Design review: a three-helix minibinder against a phosphohistidine phosphatase

The target is a phosphohistidine phosphatase from an unclassified member of the Zetaproteobacteria, an enzyme of the kind that removes phosphate from histidine side chains; the chain used here may be one domain of it. The binder is a 78-residue minibinder with three helices and a short C-terminal tail. Both the structures and the effects on binding described here are computed, plausible estimates from a prediction model, and nothing has been measured.

Target sequence: MRHLLLIRHAKSDWGDASLSDFDRPLNVRGECDAPMMGDRLAANGPRIDRMISSPARRARSTAEAIARSISFPAHEIDLMTELYLASPALMQDVIRSCPDNIGALALVGHNPGISALASQLCEKNLGEIPTCAIVHLCCKAASWSEATRFELVDFDHPKKQD

Starting binder sequence: MVEEKLAEVEEYKRKMREIMRLTNEAARSGDPEREARLWRLVQQYYKKRVFVAPELFKLVKNDPELFEYVEEVIGDDF

In silico complex, binder last:
Amino acid sequence: MRHLLLIRHAKSDWGDASLSDFDRPLNVRGECDAPMMGDRLAANGPRIDRMISSPARRARSTAEAIARSISFPAHEIDLMTELYLASPALMQDVIRSCPDNIGALALVGHNPGISALASQLCEKNLGEIPTCAIVHLCCKAASWSEATRFELVDFDHPKKQD
Amino acid sequence: MVEEKLAEVEEYKRKMREIMRLTNEAARSGDPEREARLWRLVQQYYKKRVFVAPELFKLVKNDPELFEYVEEVIGDDF
């Protein structure tokens, strides 16, 4: 069983107009949402074997907060420049290239690509996923290179009422 | 004007959603060249939003209620 978690970065701050898009930090809500969603992943999700994140500040900060909650070493987060505003096709290439000894892979990235990818992989229209959403997908493929269709296990986000 | 810039952002969001739908259709039909062209267009509309957003927040920085409203409009799309 292969587990794929697609994570959109938490809500970012627009208060400092001098910052580039790459350098925009999380806002106060994003700072609260990221560890909250990380704690929910720790309680209910699979053990994450590999985490890859866009290096953009908002994505990296989200990945680091989630990693802390799930006891994933922050220095093992793979910052991949290509994930900054990546297309669904590029992210699929990243997924297909994942080593086969990895059972659970998490990607931290950006809309609209993350939303499009999630819908494409599970063949359901999930719409535009909100900030800090975690889309948990699974596939019975023998290798990541053969994992083309996934089943939706859970779609969680900060505004979800339990 | 703030209203004009908000309308621009909403238009860019609508166009991005439509093009994203077309990108998904290209992916399902196995047309990677069309998918790549459509994705580049999505990126162009994203850049237009990012360019408008800092200017918009400058205009409303001293009005907390309007700042919060603008943040909702810009908000969750990227």

The target site has three kinds of surface. One is a low, mostly nonpolar patch made by P88, P112, G113 and A116. Another is an exposed aromatic, W14, in a loop. Around these lie charged groups: basic R8, H9, K11, R24 and R58, and acidic D21 and E128. In the starting model, binder helix 1 lays M16 and M20 on P112, while N24 hydrogen-bonds to Q120. Helix 2 puts W39 across S87, P88, P112 and G113, with A53 and F57 on W14. At the end of helix 3, D76 forms a salt bridge with K11, and the backbone of F78 in the tail hydrogen-bonds to R8. Each step below edits the best design so far, called the template.

Step 1. Model says E10D/F51D greatly strengthens the predicted interface with the target. Both edits become part of the template. Position 10 is in helix 1 and position 51 in helix 2, and neither side chain touches the target before or after. E10D keeps the negative charge on a shorter side chain, while F51D replaces a large aromatic with an acid. Elsewhere, binder F67 now packs on W14 and M20 lets go of A116. Those small shifts don't account for so large a gain, and the two edits can't be separated.

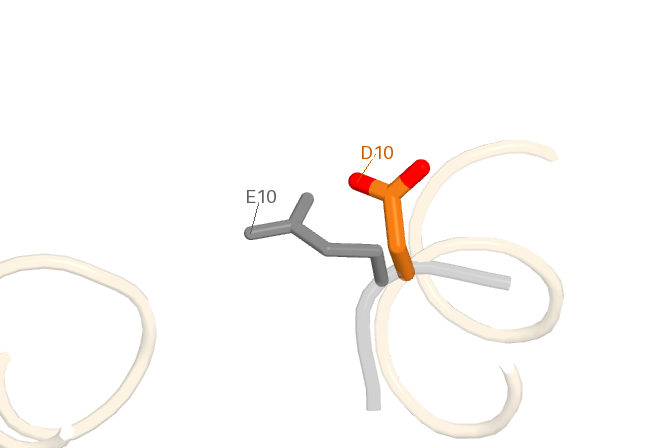
Close-up of E10D, with the old side chain in gray and the new one in orange; no target residue, which would be blue, is close enough to be drawn. Only one of the repeated predictions is pictured each time, with dashes for its possible hydrogen bonds; the discussion ignores those that don't recur across predictions.

Step 2. Given M16H/V42L/Y46I/F78M, the variant is expected to fall short of the template in binding the target. None of the four is kept. H16 and L42 still reach P112, as M16 and V42 did. On helix 2, Y46 packs on L85 and P112, but I46 keeps only P112. In the tail, M78 stays on W14 and keeps its backbone hydrogen bond to H9 but loses the one to R58. The salt bridge between binder R17 and E128 also goes. A likely reason is that isoleucine is too small to cover what the tyrosine covered.

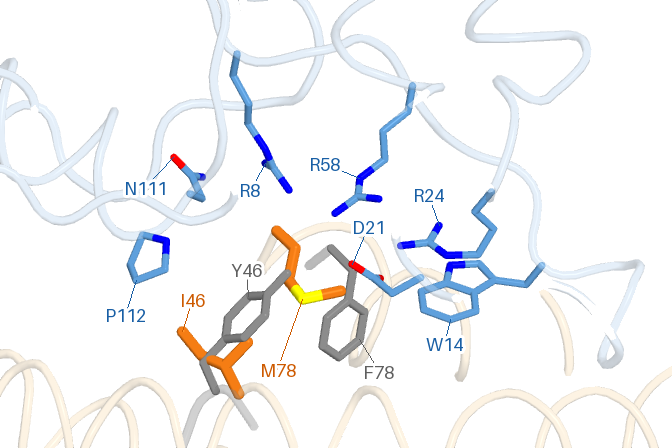
Close-up of F78M and Y46I, with target residues R8, W14, D21, R24, R58, N111 and P112.

Step 3. QC pass | mut K13P/E35K | predicted affinity flag: DOWN, by a wide margin. The template stays as it was. Neither original side chain does much: K13 on helix 1 only grazes E128, and E35 on helix 2 only grazes Q120. Both contacts vanish, and the binder settles differently, with M16 off P112, R17 no longer paired with E128, and Y46 moved from L85 to N111. Proline tends to disrupt a helix, so K13P may be disturbing helix 1 itself, though E35K changes alongside it.

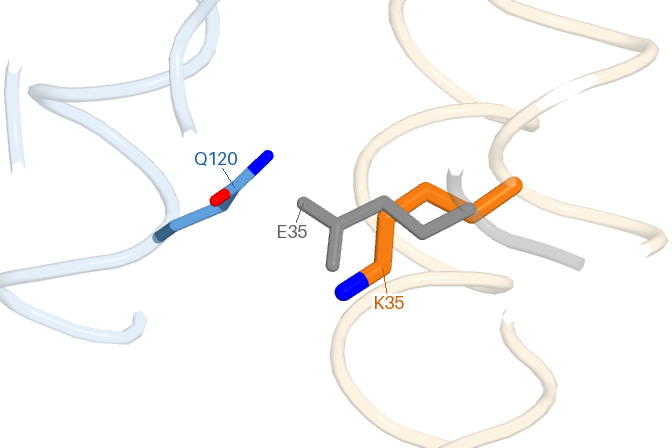
Close-up of E35K, with target residue Q120.

Step 4. If you make M20L/F78A in this binder, predicted binding to the target goes down. Neither edit is carried forward. On helix 1, M20 packs on P112, whereas L20 moves to A116. In the tail, F78 packs on W14 and its backbone hydrogen-bonds to H9 and R58; A78 makes no steady contact at all. P54 and F67 also come away from W14, and M16 leaves P112. Alanine has almost no side chain to offer W14, which probably contributes to the loss.

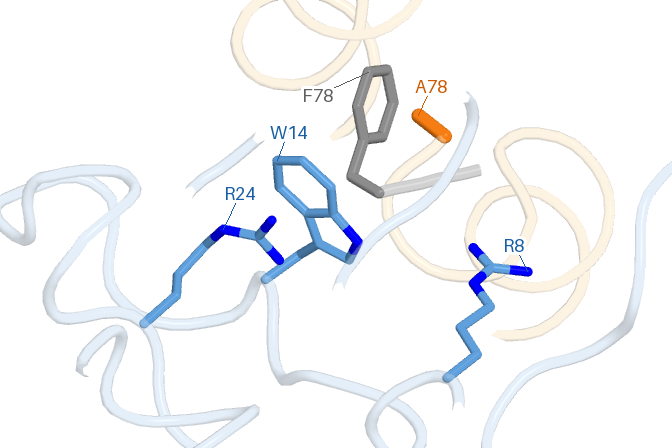
Close-up of F78A, with target residues R8, W14 and R24.

Step 5. Model says W39N/Y46V/E71W/D76Y weakens the predicted interface with the target. The template is unchanged. On helix 2, W39 covers S87, P88, P112 and G113, and N39 touches none of them. V46 keeps L85 and gains D21 but loses P112. On helix 3, W71 holds K11 and adds W14, while Y76 swaps the salt bridge with K11 and the backbone hydrogen bond to R8 for contacts with N111 and E128. The whole pose shifts. The new contacts are real in the model but don't compensate, perhaps because a small polar asparagine can't cover the nonpolar patch.

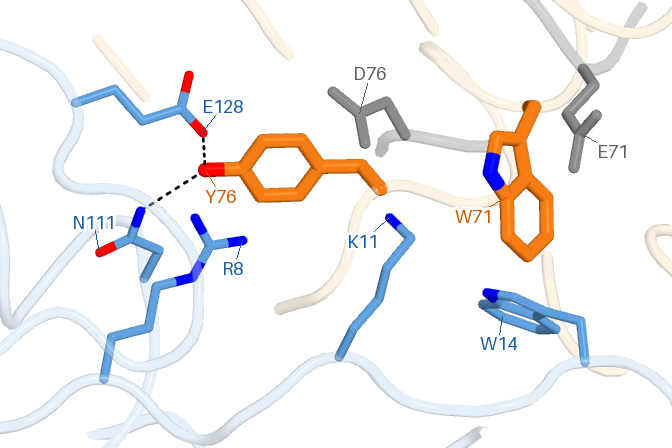
Close-up of D76Y and E71W, the old binder laid onto the new pose, with target residues R8, K11, W14, N111 and E128.

Step 6. Given F57L/D77S, the variant is expected to do worse than the template in binding the target. Both edits are dropped. L57 on helix 2 still packs on W14, as F57 does, but without an aromatic ring. D77, near the end of helix 3, sits close to E128, an unfavorable pairing of like charges; S77 removes it and only brushes R8 and W14. Yet M16 leaves P112, R17 loses its salt bridge with E128, and M20 trades P112 for A116. Losing the ring against W14 is a plausible cause, but the pair doesn't isolate it.

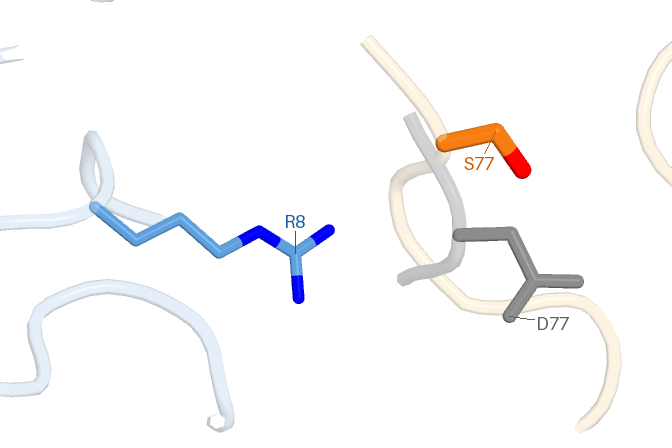
Close-up of D77S, with target residue R8.

Step 7. QC pass | mut N24Y/A27Y | predicted affinity flag: FLAT. The template keeps N24 and A27. Both positions lie on helix 1. N24 hydrogen-bonds to Q120; Y24 instead spreads over S119, E123, K124 and N125, and its side chain hydrogen-bonds to the backbone of E123 and K124. Y27 packs on Q120, just as A27 does. Against these gains, M16 leaves P112, Y46 leaves L85 and V50 leaves D21. The larger side chains seem to win new surface at the expense of old.

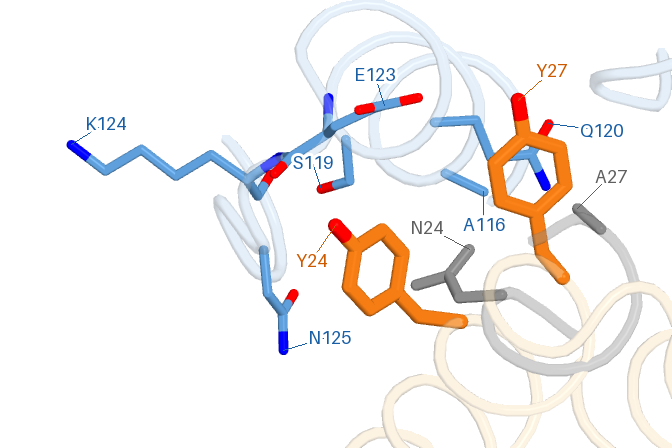
Close-up of N24Y and A27Y, with target residues A116, S119, Q120, E123, K124 and N125.

Step 8. If you make N24M in this binder, predicted binding to the target goes up. M24 joins the template. This edit stands alone, so the change belongs to it. N24 has a polar side chain hydrogen-bonded to Q120; M24 gives up that bond and packs on A116, even though V42 loses P112 in the process. A flexible, nonpolar side chain probably suits this nonpolar stretch better than an amide does.

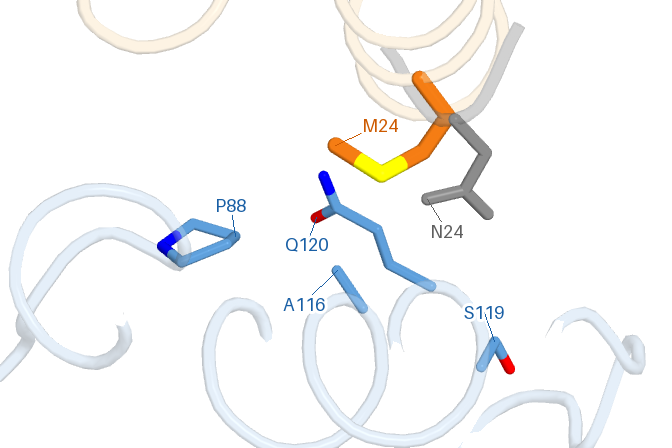
Close-up of N24M, with target residues P88, A116, S119 and Q120.

Step 9. Model says F67W/E71D strengthens the predicted interface with the target. Both edits enter the template. They sit on helix 3. F67 packs on W14, and W67 covers W14 and G15. E71 packs on K11 and hydrogen-bonds to N27; D71 gives up N27 but forms a salt bridge with K11. On helix 1, K13 also picks up a salt bridge with E128. The larger aromatic surface on W14 may help, but the charge pairing changes too, so the credit stays shared.

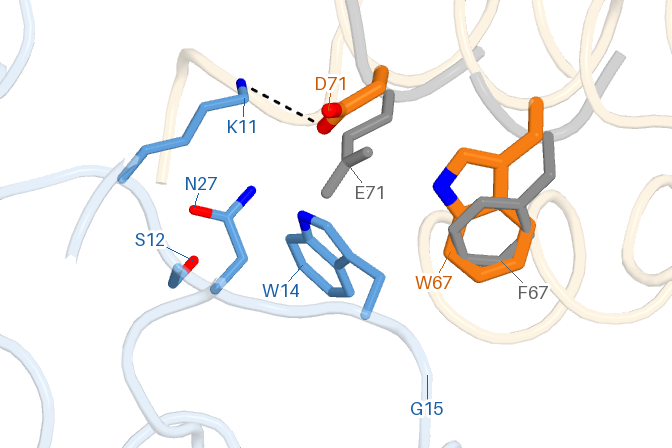
Close-up of E71D and F67W, with target residues K11, S12, W14, G15 and N27.

Step 10. Given K13L/E35W/D71W/F78D, the variant is expected to fall far short of the template in binding the target. All four edits are rejected. The template has K13 paired with E128, D71 paired with K11, E35 grazing A89, and F78 on W14 with backbone hydrogen bonds to H9, R24 and R58. The model doesn't settle on a reliable arrangement for the variant, so its new contacts can't be read. Two of the edits remove charges that were paired with opposite ones, a plausible part of the problem, though no single edit can be blamed.

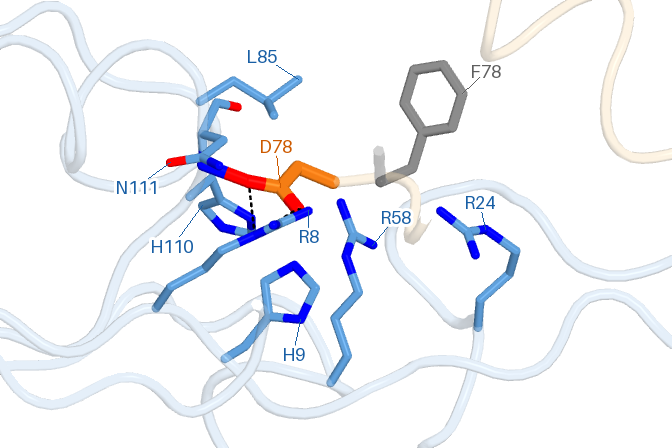
Close-up of F78D, with target residues R8, H9, R24, R58, L85, H110 and N111.

Step 11. QC pass | mut K13Y/M20V/P54A/D71Y | predicted affinity flag: UP. All four edits are carried forward. On helix 1, Y13 loses the salt bridge and only grazes E128, while V20 stays on P112 as M20 did. On helix 2, A54 touches W14 less than P54 did. On helix 3, D71 gives up its salt bridge with K11, and Y71 packs on W14, hydrogen-bonds to N27, and reaches the backbone of S12 with its side chain. W39 gains a side-chain hydrogen bond to the backbone of L85, and V42 returns to P112. Tyrosine can offer both a ring and a hydroxyl, which fits the contacts at 71, but the gain belongs to the group.

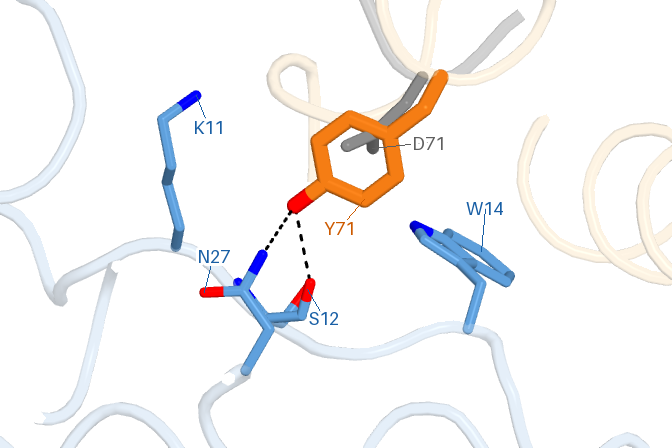
Close-up of D71Y, with target residues K11, S12, W14 and N27.

Step 12. If you make M24L/W39L/Y46W/W67Y in this binder, predicted binding to the target goes down sharply. The template remains as it was. L24 keeps M24's contacts with P88 and Q120. W39 covers A86, S87, P88, P112 and G113 and hydrogen-bonds to the backbone of L85; L39 keeps only S87. W46 exchanges Y46's hydrogen bond to R58 for one to D21 and stays on L85. Y67 only skims W14, where W67 packs firmly. Much aromatic surface disappears at 39 and 67, a likely contributor.

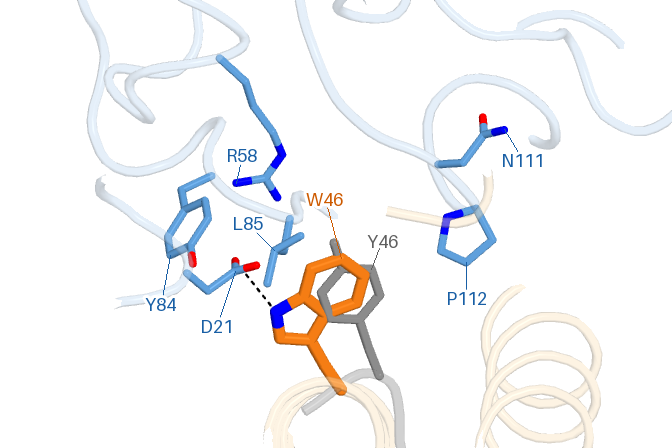
Close-up of Y46W, with target residues D21, R58, Y84, L85, N111 and P112.

Step 13. Model says W39V/A54V weakens the predicted interface with the target. Neither edit is kept. V39 just grazes S87, losing the rest of W39's broad contact and its hydrogen bond to the backbone of L85. V54 touches W14 and A17 only lightly, much as A54 touches W14. V42 leaves P112, Q43 loses its own hydrogen bond to the backbone of L85, and Y13 and V20 move onto P112 and P88. Valine is simply much smaller than tryptophan, and with so little changing at 54, position 39 is the likelier source of the loss.

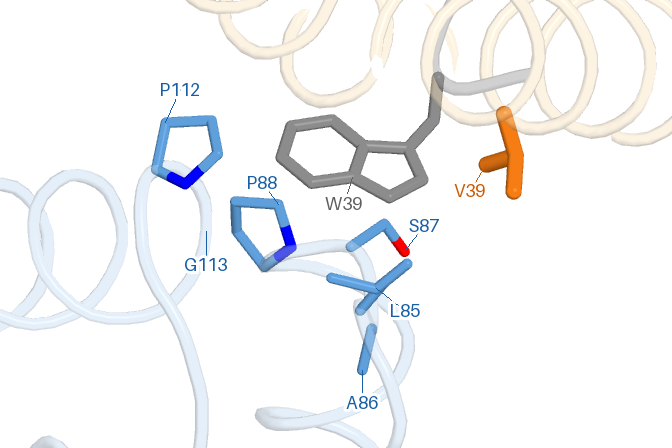
Close-up of W39V, with target residues L85, A86, S87, P88, P112 and G113.

Step 14. Given M1G/Y71D, the variant is expected to equal the template in binding the target. The template keeps M1 and Y71. Position 1 touches nothing on the target with either residue. At 71, the tyrosine's contacts with S12, W14 and N27 give way to a salt bridge between D71 and K11, plus a hydrogen bond from the binder's backbone to K11. Charge pairing with K11 appears to be worth about as much here as the tyrosine's mixed contacts.

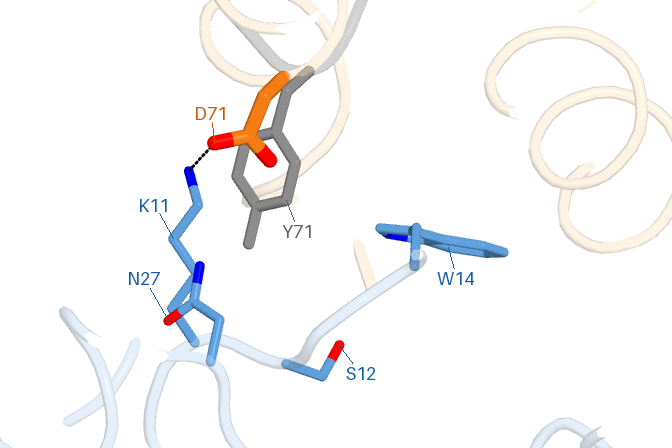
Close-up of Y71D, with target residues K11, S12, W14 and N27.

Step 15. QC pass | mut D77L/F78Y | predicted affinity flag: FLAT. The template is left alone. L77 grazes R8, as D77 does. Y78 still packs on W14 and keeps its backbone hydrogen bonds to H9 and R58, losing only the one to R24. Tyrosine retains the aromatic ring, which may be why the tail tolerates it.

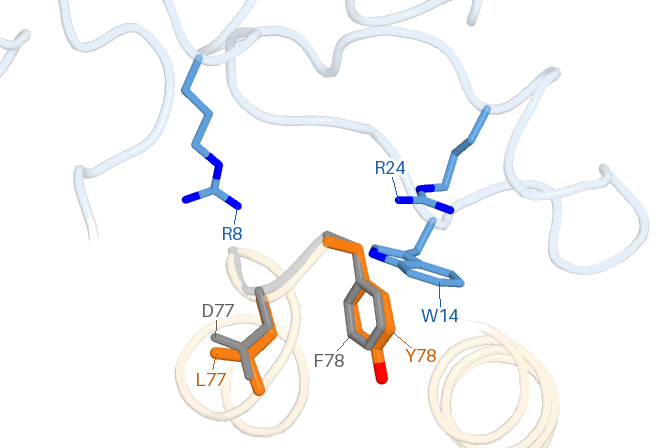
Close-up of F78Y and D77L, with target residues R8, W14 and R24.

Step 16. If you make V20L/E35N/Y46N/V50L in this binder, predicted binding to the target goes down. None of the four is adopted. L20 still packs on P112 and L50 still packs on D21, while N35 loses E35's faint contact with A89. The clearest change is at 46: Y46 packs on L85 and hydrogen-bonds to R58, but N46 merely brushes N111 and P112. R17 also leaves E128, and W39 loses its hydrogen bond to the backbone of L85. Asparagine is probably too short to replace the tyrosine, though the edits come together.

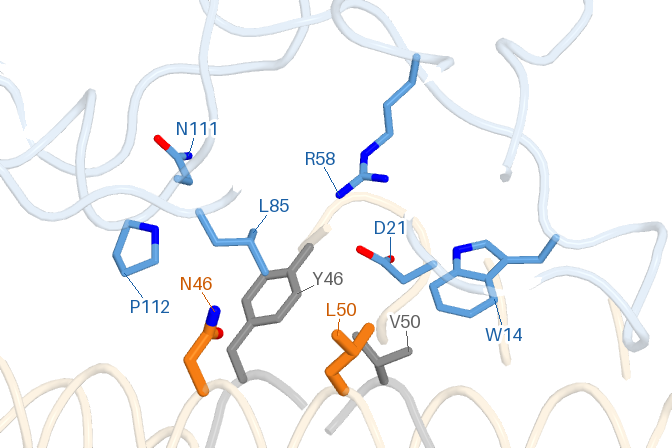
Close-up of Y46N and V50L, with target residues W14, D21, R58, L85, N111 and P112.

The best design is therefore the template as it stands after step 11, predicted to bind far better than the start. It carries E10D, K13Y, M20V, N24M, F51D, P54A, F67W and E71Y.

Final binder sequence: MVEEKLAEVDEYYRKMREIVRLTMEAARSGDPEREARLWRLVQQYYKKRVDVAAELFKLVKNDPELWEYVYEVIGDDF

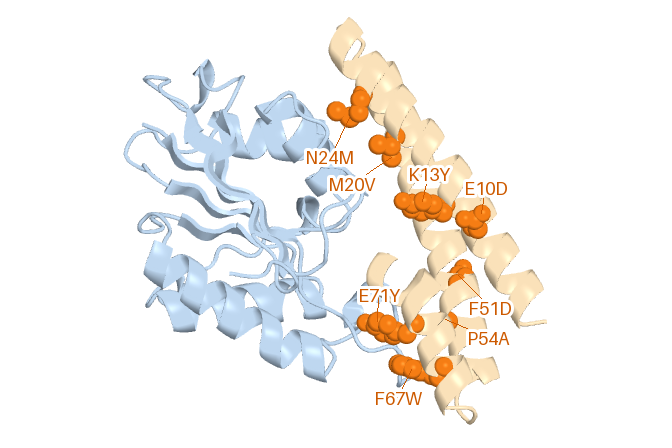
The whole final complex, target in pale blue and binder in pale orange, with the side chains that differ from the start shown as orange spheres.

What this target wants, as far as the predictions favor anything, is broad nonpolar and aromatic cover with a few well-placed polar contacts. Position 39 carries the patch from A86 to G113 and calls for tryptophan: asparagine, leucine and valine all lose most of that contact, and every variant containing them is predicted to be worse. Position 24 favors methionine over asparagine, the one gain traced to a single edit; leucine keeps similar contacts but was tried only within a losing group. Position 20 works as valine on P112, while leucine there appears only in losing groups.

W14 wants aromatic partners. Keep F57, W67 and an aromatic at 78, where phenylalanine and tyrosine look equivalent and methionine, alanine and aspartate appear only in weaker variants. At 71, either tyrosine or aspartate serves, one through mixed contacts and the other through K11; tryptophan appears there only in losing groups. Y46 is worth keeping for L85 and R58, since isoleucine, valine, tryptophan and asparagine all come with losses, never in isolation. D76 pairs with K11 and is best left acidic, on the evidence of one mixed variant.

Avoid proline in the middle of helix 1, and avoid small or polar replacements where an aromatic covers the surface. Don't count on relieving the like charges of D77 and E128 for a gain: serine came with a loss and leucine with no change. Finally, leave D10 and D51 in place. They came with a large predicted gain that their contacts don't explain.